# A nanobody against a prophage protein, substitution by substitution

Target, a prophage protein: MHIKPKVEVNQLNFLASQKVVSFTQTIDSTNYNVKTDELGHKVIPAGTVFPTNDDKAIGVTYNEVDVTNGPQPVAVIQEGWLLGQRLPVVPTTAAITAMSTIHFKDIADLNTDAGSGE

Starting nanobody, numbered sequentially along its chain: QVQLVESGGGLVQTGDSLRLSCAASGRFSDDMTFGWFRQAPGKERELVAAINWLVDVTYYADFAKGRFTISRDNAKNMLYLRMSSLKPEDTAVYYCAASPPFASFNREESYVYWGQGTQVTVSS

Folding the sequences together gives this model.
């Protein structure tokens, strides 16, 4: 069993401040950002723009969640200060605009239109 | 470094209620996820319930829904599991555990700090 890289990578702390407002939402394996690991588990990373990375965005997921066995609760941050460069998927300009109560401390450095995964 | 100490286990009768406590101490961030796990004799350890210290999210295993309640008292650094309608199959060692921020609450490998466990025995 080779689990060391996942644990030692550690999810980057994307909170610029711990003063956040979050609400519980339901998320499942139909989410656009689902990843399948080497054991076939379906995982949605922490920091996912929710529900989609576009003008429908309402917030950013706080925690990683395994959705292999069906829908799960996830905390969605809807107010607060974040570091967008630390998110697994860079928010699009449309998503940033839609999430009017999410503020990106690093907004000047975000590469929102250059490509995914940055 | 987080230290976790469980208490409140014991011998009870079918149908009884019991509250487990977990005292958290040491140096930790206020945004960790805390969970209760249990391990029955001859079985794999399984997640019972989880709660995050910062954000408002909780999780319950199917067998716990409607019977068990996880809660926290941040001022006292205490985590609780209230178990009601106990059955003999709830007999197990119950562990308090904590995971770093942002990690999956429903994957055991995310939990890096563990208590020594407290025995719960439910007689028929």
């Amino acid at each position: 069993m080779h689990i060391k890289p996942k644990v030692e990578v550690n999810q980057l702390n994307f909170l610029a401040s711990q003063k956040v407002v979050s609400f519980t939402q339901t998320i499942d394996s139909t989410n656009y950002n689902v990843k399948t690991d080497e054991l076939g588990h379906k995982v949605i990373p922490a920091g996912t723009v929710f529900p989609t990375n576009d003008d429908k965005a309402i917030g950013v997921t706080y925690n990683e969640v395994d959705v292999t066995n069906g829908p799960q609760p996830v905390a969605v941050i809807q107010e607060g200060w974040l570091l967008g460069q630390r998110l697994p998927v860079v928010p699009t300009t449309a998503a940033i605009t839609a999430m009017s109560t999410i503020h990106f401390k690093d907004i000047a450095d975000l590469n929102t239109d250059a490509g995914s995964g940055e | 470094q987080v230290q976790l100490v469980e208490s409140g286990g014991g011998l009870v009768q079918t149908g009884d209620s019991l509250r487990l406590s977990c005292a958290a101490s040491g140096r930790f961030s206020d945004d960790m996820t805390f969970g209760w796990f249990r391990q029955a004799p001859g079985k794999e350890r399984e997640l019972v319930a989880a709660i995050n210290w910062l954000v408002d999210v909780t999780y319950y295993a199917d067998f716990a829904k409607g019977r068990f309640t996880i809660s926290r008292d941040n001022a006292k650094n205490m985590l609780y599991l209230r178990m009601s309608s106990l059955k003999p199959e709830d007999t197990a060692v119950y562990y308090c555990a904590a995971s770093p921020p942002f990690a999956s609450f429903n994957r055991e490998e995310s939990y890096v700090y563990w208590g020594q466990g407290t025995q719960v025995t439910v007689s028929s």

Every structure and binding outcome described here was computed, and none rests on a laboratory measurement.

## CDR1 beside the target's Tyr62

The first mutant was Asp31Pro/Phe34Met. The nanobody's Asp31 had hydrogen-bonded to the target's Gln18 and, through its backbone, to Tyr62, while Phe34 had made no lasting contact. The pair came out ahead in the prediction and became the baseline, the design that subsequent mutants were built on and compared with. Pro31 kept the backbone bond and exchanged the Gln18 bond for packing against Tyr62. Proline may have suited that aromatic surface, but Met34 could also have contributed from within the nanobody.

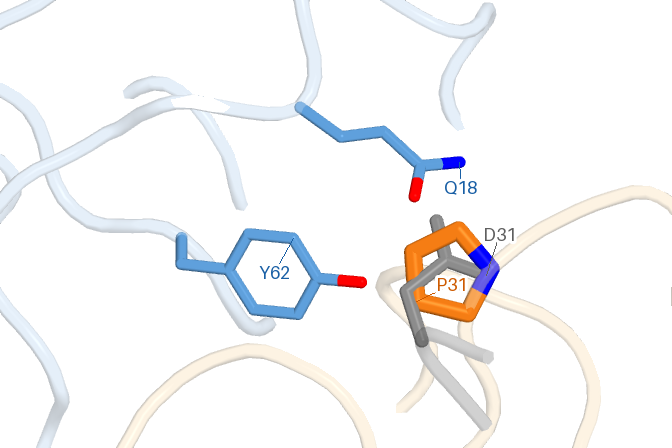
Asp31Pro is shown with the old side chain in gray, the new one in orange, and the target's Gln18 and Tyr62 in blue. These views use one predicted model apiece and draw its polar contacts as dashes; the discussion ignores those that don't recur across predictions.

## CDR3 and CDR2 along the target's Tyr62 to Asp66

Ser104Tyr replaced a CDR3 serine that had rested against the target's Glu64. The calculation strongly disfavored it, and serine stayed. No reliable binding pose emerged, so there were no new contacts to interpret. A plausible reason was that a site fitted to serine could not accommodate an aromatic ring.

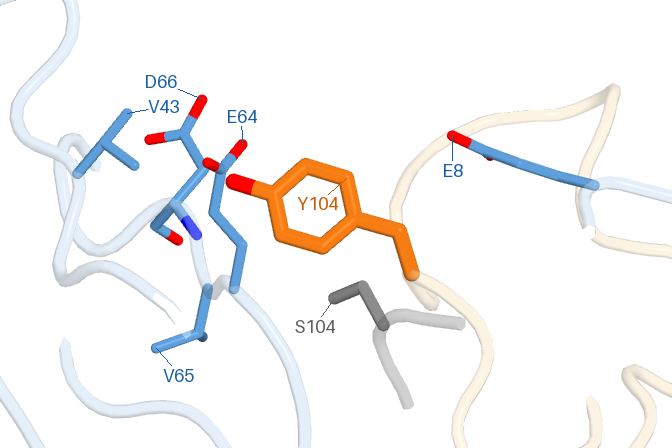
Ser104Tyr is shown with the target's Glu8, Val43, Glu64, Val65 and Asp66.

Asn106Arg changed a CDR3 residue that had lain against the target's Asp66 and hydrogen-bonded to its backbone. This mutant scored far below the baseline and was dropped, its placement on the target uncertain. Arginine beside an aspartate can look attractive, but the original bond was to the main chain and probably depended on the reach and geometry of a short amide.

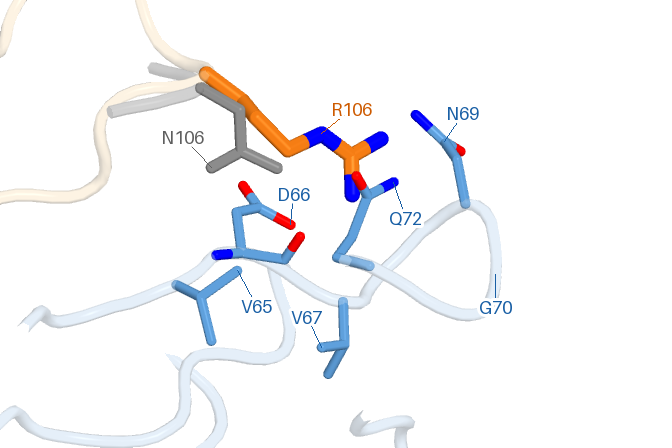
Asn106Arg is laid onto the earlier pose, near target residues including Val65, Asp66 and Gln72.

In CDR2, Leu54Phe enlarged a side chain that had leaned on the target's Gln18. It was predicted to diminish binding sharply, so leucine was retained. The complex could not be modelled with confidence. Although both residues are hydrophobic, a broad, rigid ring may not have fitted where the branched leucine did.

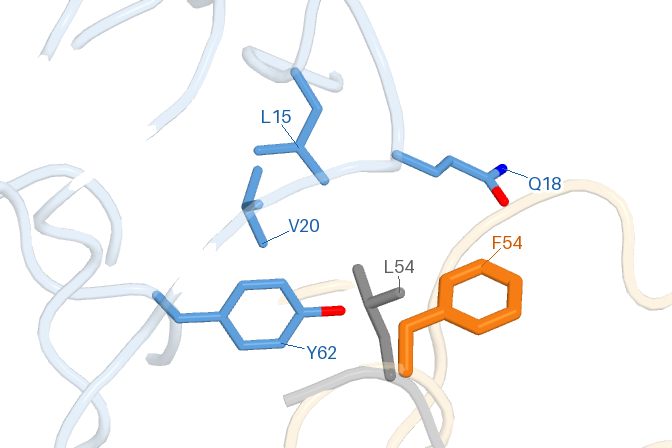
Leu54Phe appears among the target's Leu15, Gln18, Val20 and Tyr62.

Pro31Asn/Asn52Leu altered two residues near the target's Tyr62, which Pro31 had held by packing and a backbone hydrogen bond, and which CDR2's Asn52 had only grazed. The calculation favored the pair, and both substitutions entered the baseline. Asn31 kept just the backbone bond, while Leu52 settled against the target's Tyr62 and Asn63. Elsewhere, the nanobody's Ser104 gained hydrogen bonds to the side chain and backbone of the target's Glu64, though Val55 and Phe105 lost contact with the target's Ala75 and Val65, respectively. Leucine's nonpolar packing was a likely contributor, but it was not tested alone.

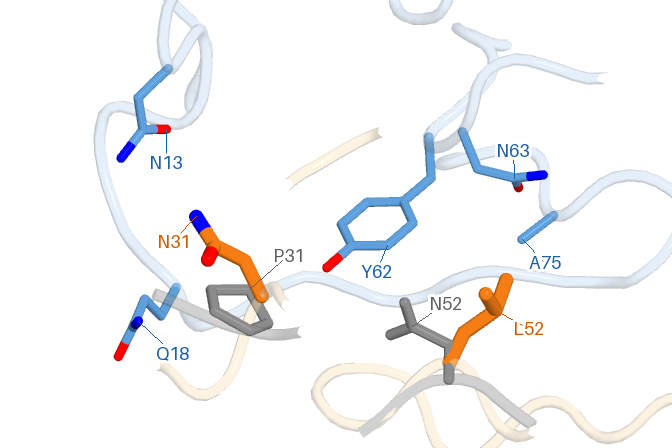
Pro31Asn/Asn52Leu is shown with the target's Asn13, Gln18, Tyr62, Asn63 and Ala75.

Leu52Val/Ser104Asp then changed both the leucine lying on the target's Tyr62 and Asn63 and the serine bonded to its Glu64. The mutant came out far behind in the prediction and was set aside without a trustworthy pose. Valine may have been too short to preserve the packing, aspartate may have been repelled by Glu64, or both.

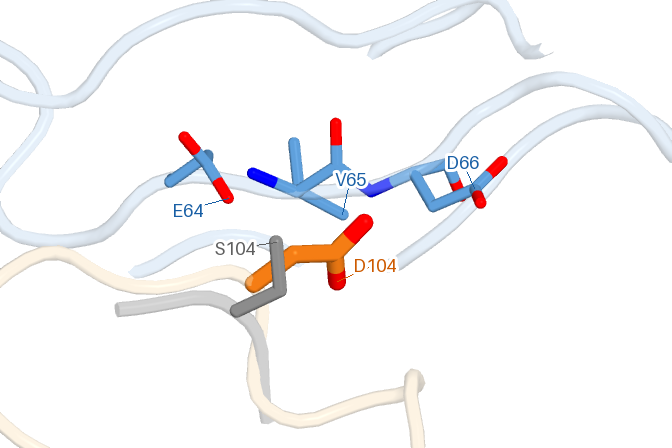
Ser104Asp is laid onto the earlier pose beside the target's Glu64, Val65 and Asp66.

Ser104Tyr was tried again, now in a baseline where the serine hydrogen-bonded to the target's Glu64. It was predicted to destabilize the complex severely and was not kept. Once more, no dependable pose resulted. Seeing this in two backgrounds strengthened the inference that the position needed a small side chain.

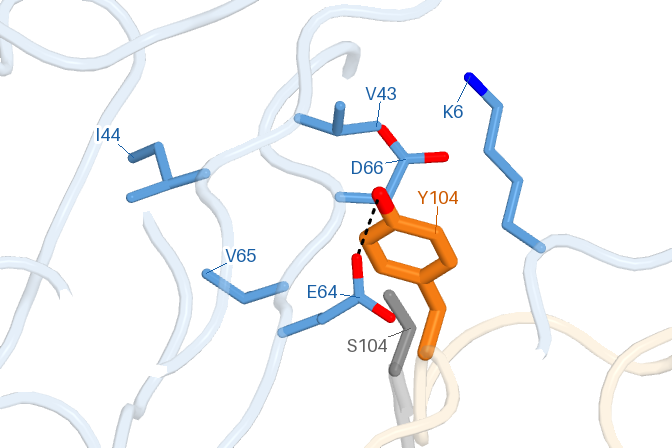
Ser104Tyr is shown near target residues including Lys6, Val43, Glu64 and Asp66.

Asp30Val/Asn106Trp replaced a CDR1 aspartate that had brushed the target's Gln18, along with the asparagine bonded to the backbone of the target's Asp66. It scored below the baseline, which stayed unchanged. Val30 still only skimmed Gln18, while Trp106 spread over the target's Val43, Glu64, Val65 and Asp66 without the old hydrogen bond. The nanobody's Val55 regained the target's Ala75, and its Tyr59 bonded to the target's Asn63 and Pro73 backbone. However, the nanobody lost its backbone bonds from Asn31 to Tyr62 and from Phe102 to Glu64, as well as Leu54's contact with Gln18. The bulky tryptophan may have shifted the interface at a net cost, although Val30 could have shared responsibility.

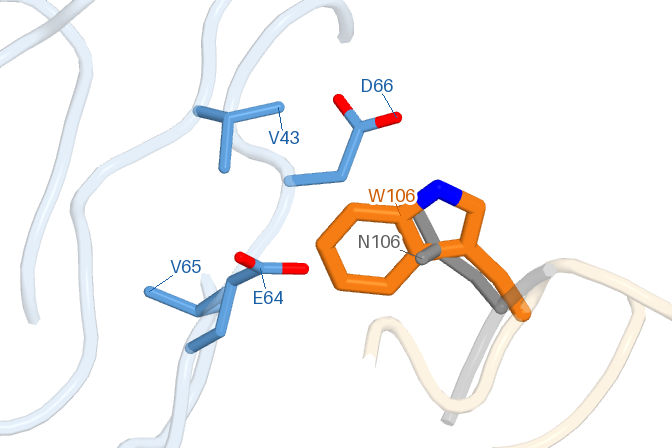
Asn106Trp is shown with the old nanobody laid onto the new pose, beside the target's Val43, Glu64, Val65 and Asp66.

## CDR3 and the target's acidic side chains

Leu54Gly/Arg107Thr changed a leucine that had contacted the target's Gln18 and Tyr62, and a CDR3 arginine that had formed salt bridges with its Asp37 and Asp66. The calculation heavily disfavored the pair and left the pose unresolved, so neither was carried forward. Glycine offers no side chain for packing and threonine no positive charge, and either loss might have been enough.

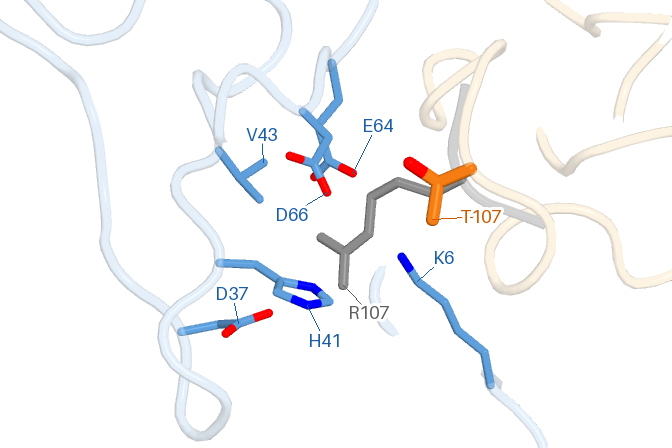
Arg107Thr is laid onto the earlier pose, near target residues including Asp37, His41 and Asp66.

Ser110Lys replaced a CDR3 serine that had no steady partner on the target. Predicted to boost binding, it joined the baseline. Lys110 formed a salt bridge with the target's Glu64, while Ser104 lost its bond to that residue's backbone. The nanobody's Asn31 also traded its backbone bond for side-chain hydrogen bonds to the target's Gln18 and Tyr62. Lysine's length and positive charge probably let a previously idle position reach this acidic patch.

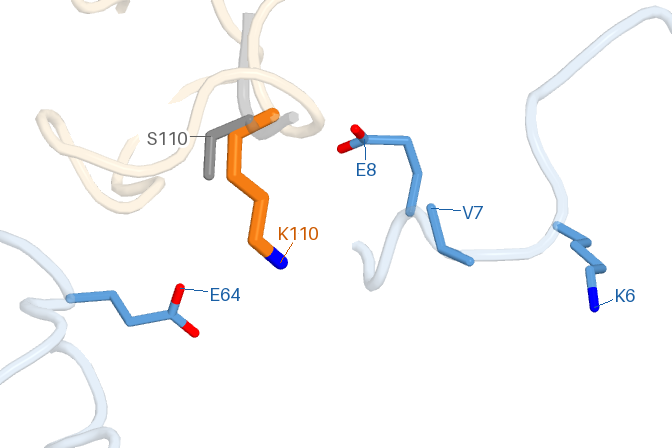
Ser110Lys appears with the target's Lys6, Val7, Glu8 and Glu64.

Arg107Asn/Lys110Arg altered that lysine, paired with the target's Glu64, and the arginine that had bridged the target's Asp37 and Asp66 while lying against His41. The mutant scored far below the baseline and was discarded. It had no credible binding pose. Since position 110 stayed positive, losing the charge at 107 seemed the likelier cause, but the effects were not separated.

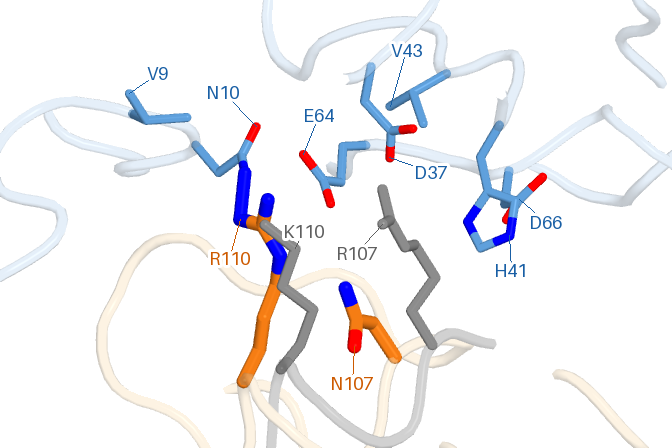
Arg107Asn/Lys110Arg is shown near target residues including Asp37, His41, Glu64 and Asp66.

Phe102Tyr added a hydroxyl to a CDR3 ring that had nestled among the target's Gln11, Asn13, Phe14, Leu15 and Tyr62, with a backbone-to-backbone hydrogen bond to Glu64. It came out behind in the prediction, and phenylalanine stayed. Tyr102 preserved the backbone bond but packed against only Asn13 and Phe14. The nanobody also lost Asn31's hydrogen bonds and Lys110's salt bridge. The pocket probably had little room for a polar hydroxyl, and accommodating it may have disturbed the other contacts.

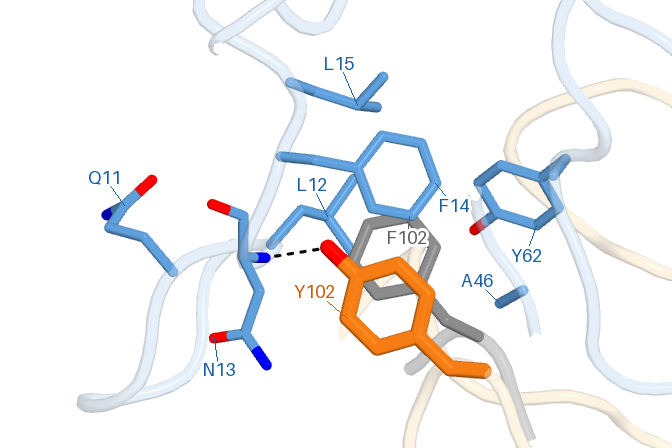
Phe102Tyr is shown among target residues including Gln11, Asn13, Phe14, Leu15 and Tyr62.

Glu109Val exchanged a CDR3 glutamate that had made no persistent contact with the target. It was predicted to destabilize the complex and was not adopted. Valine made no steady contact either, and the nanobody's Ser104 even regained its bond to the backbone of the target's Glu64. The contacts did not explain this result.

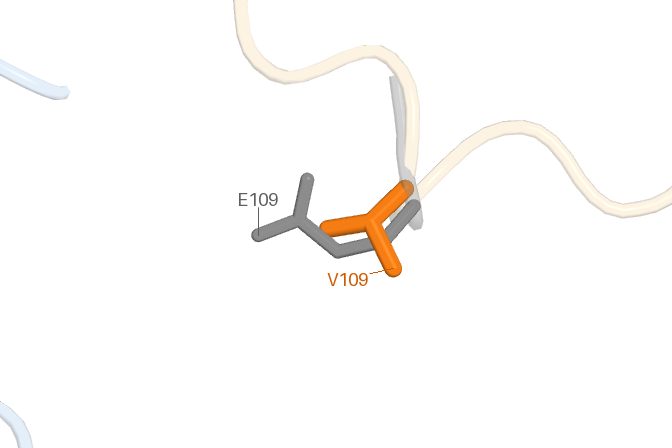
Glu109Val is shown with no target residue close enough to be drawn.

Phe102Asn/Arg107Gly replaced both the ring seated by the target's Phe14 and Tyr62 and the arginine paired with its Asp37 and Asp66. The prediction put this mutant far behind, leaving the baseline as it was. No convincing complex was found, plausibly because aromatic packing and charge pairing were removed together, though their shares could not be told apart.

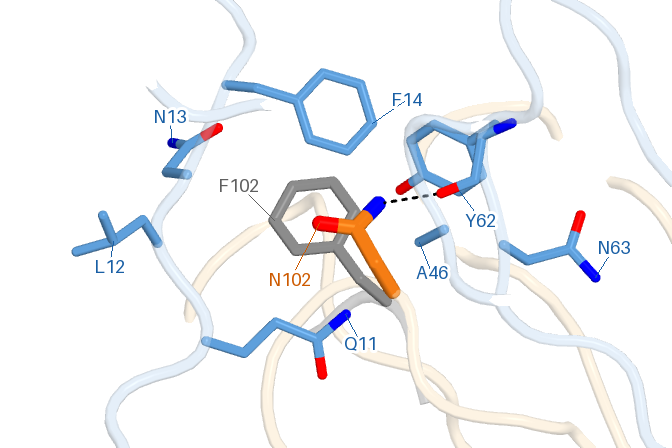
Phe102Asn is shown near target residues including Gln11, Asn13, Phe14 and Tyr62.

## The rim of the interface

Ser29Asp changed a CDR1 serine that had no stable contact with the target. It scored above the baseline and was carried forward. Asp29 found no steady partner either, so direct contacts offered no reason for the gain.

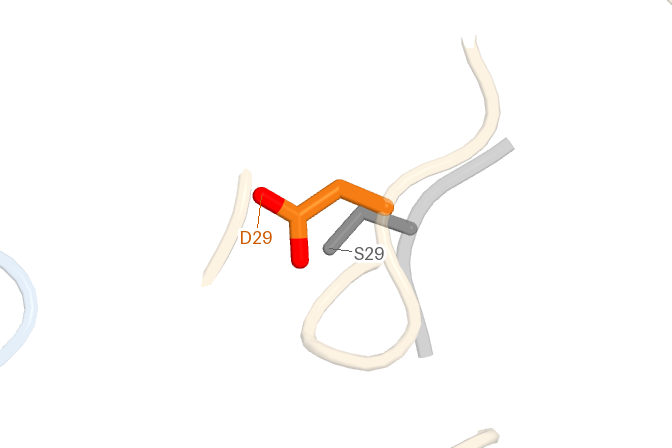
Ser29Asp is shown without target residues, as none lies close enough.

Val57Ala/Ser99Ala trimmed a CDR2 valine that had lightly touched the target's Ser22 and Thr24, and a CDR3 serine with no regular contact. The pair was predicted to stabilize the complex and became the baseline. Ala57 grazed the target's Thr24 and Ala75, and Ala99 remained unengaged, but the nanobody's Tyr59 now lay against Thr24 and hydrogen-bonded to it. A smaller residue at 57 may have made room for Tyr59, although an effect of Ala99 on its own loop was also possible.

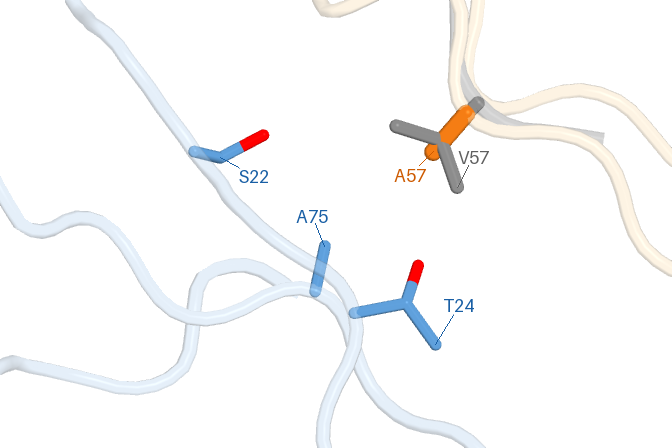
Val57Ala is shown beside the target's Ser22, Thr24 and Ala75.

## The whole interface

That last mutant was the best design overall and came out far ahead of the starting nanobody in the prediction, with a confidently modelled interface. It carried Ser29Asp/Asp31Asn/Phe34Met/Asn52Leu/Val57Ala/Ser99Ala/Ser110Lys.

Final nanobody: QVQLVESGGGLVQTGDSLRLSCAASGRFDDNMTMGWFRQAPGKERELVAAILWLVDATYYADFAKGRFTISRDNAKNMLYLRMSSLKPEDTAVYYCAAAPPFASFNREEKYVYWGQGTQVTVSS

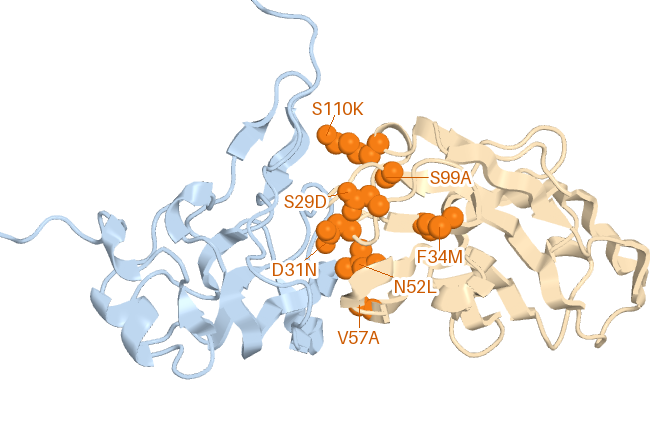
The whole final complex is shown with the target in pale blue, the nanobody in pale orange, and side chains that differ from the start as orange spheres.

The predictions favored a CDR3 that combined close fit with positive charge. They preferred phenylalanine at 102, in the pocket by the target's Phe14 and Tyr62, and compact, neutral hydrogen-bonding residues nearby: serine at 104 for the target's Glu64 and asparagine at 106 for its Asp66 backbone. Lysine at 110 paired with Glu64, and arginine at 107 with Asp37 and Asp66. Every mutant lacking that arginine scored far lower, though each carried a second substitution.

Around the target's Tyr62, the favored design placed medium-sized aliphatic side chains at nanobody positions 52, 54 and 55, with a hydrogen bond from 31. Its Tyr59 and Phe105 covered the target's Pro73, and a small residue at 57 accompanied Tyr59's contact with the target's Thr24.

The calculations argued against tyrosine at 102 or 104, phenylalanine at 54 and large side chains at 106. Less certainly, because the evidence came from paired substitutions, they argued against an acid at 104 or shorter side chains at 52 and 54. They also preferred aspartate to serine at 29 and glutamate to valine at 109, so positions without steady target contact could not be assumed free to change.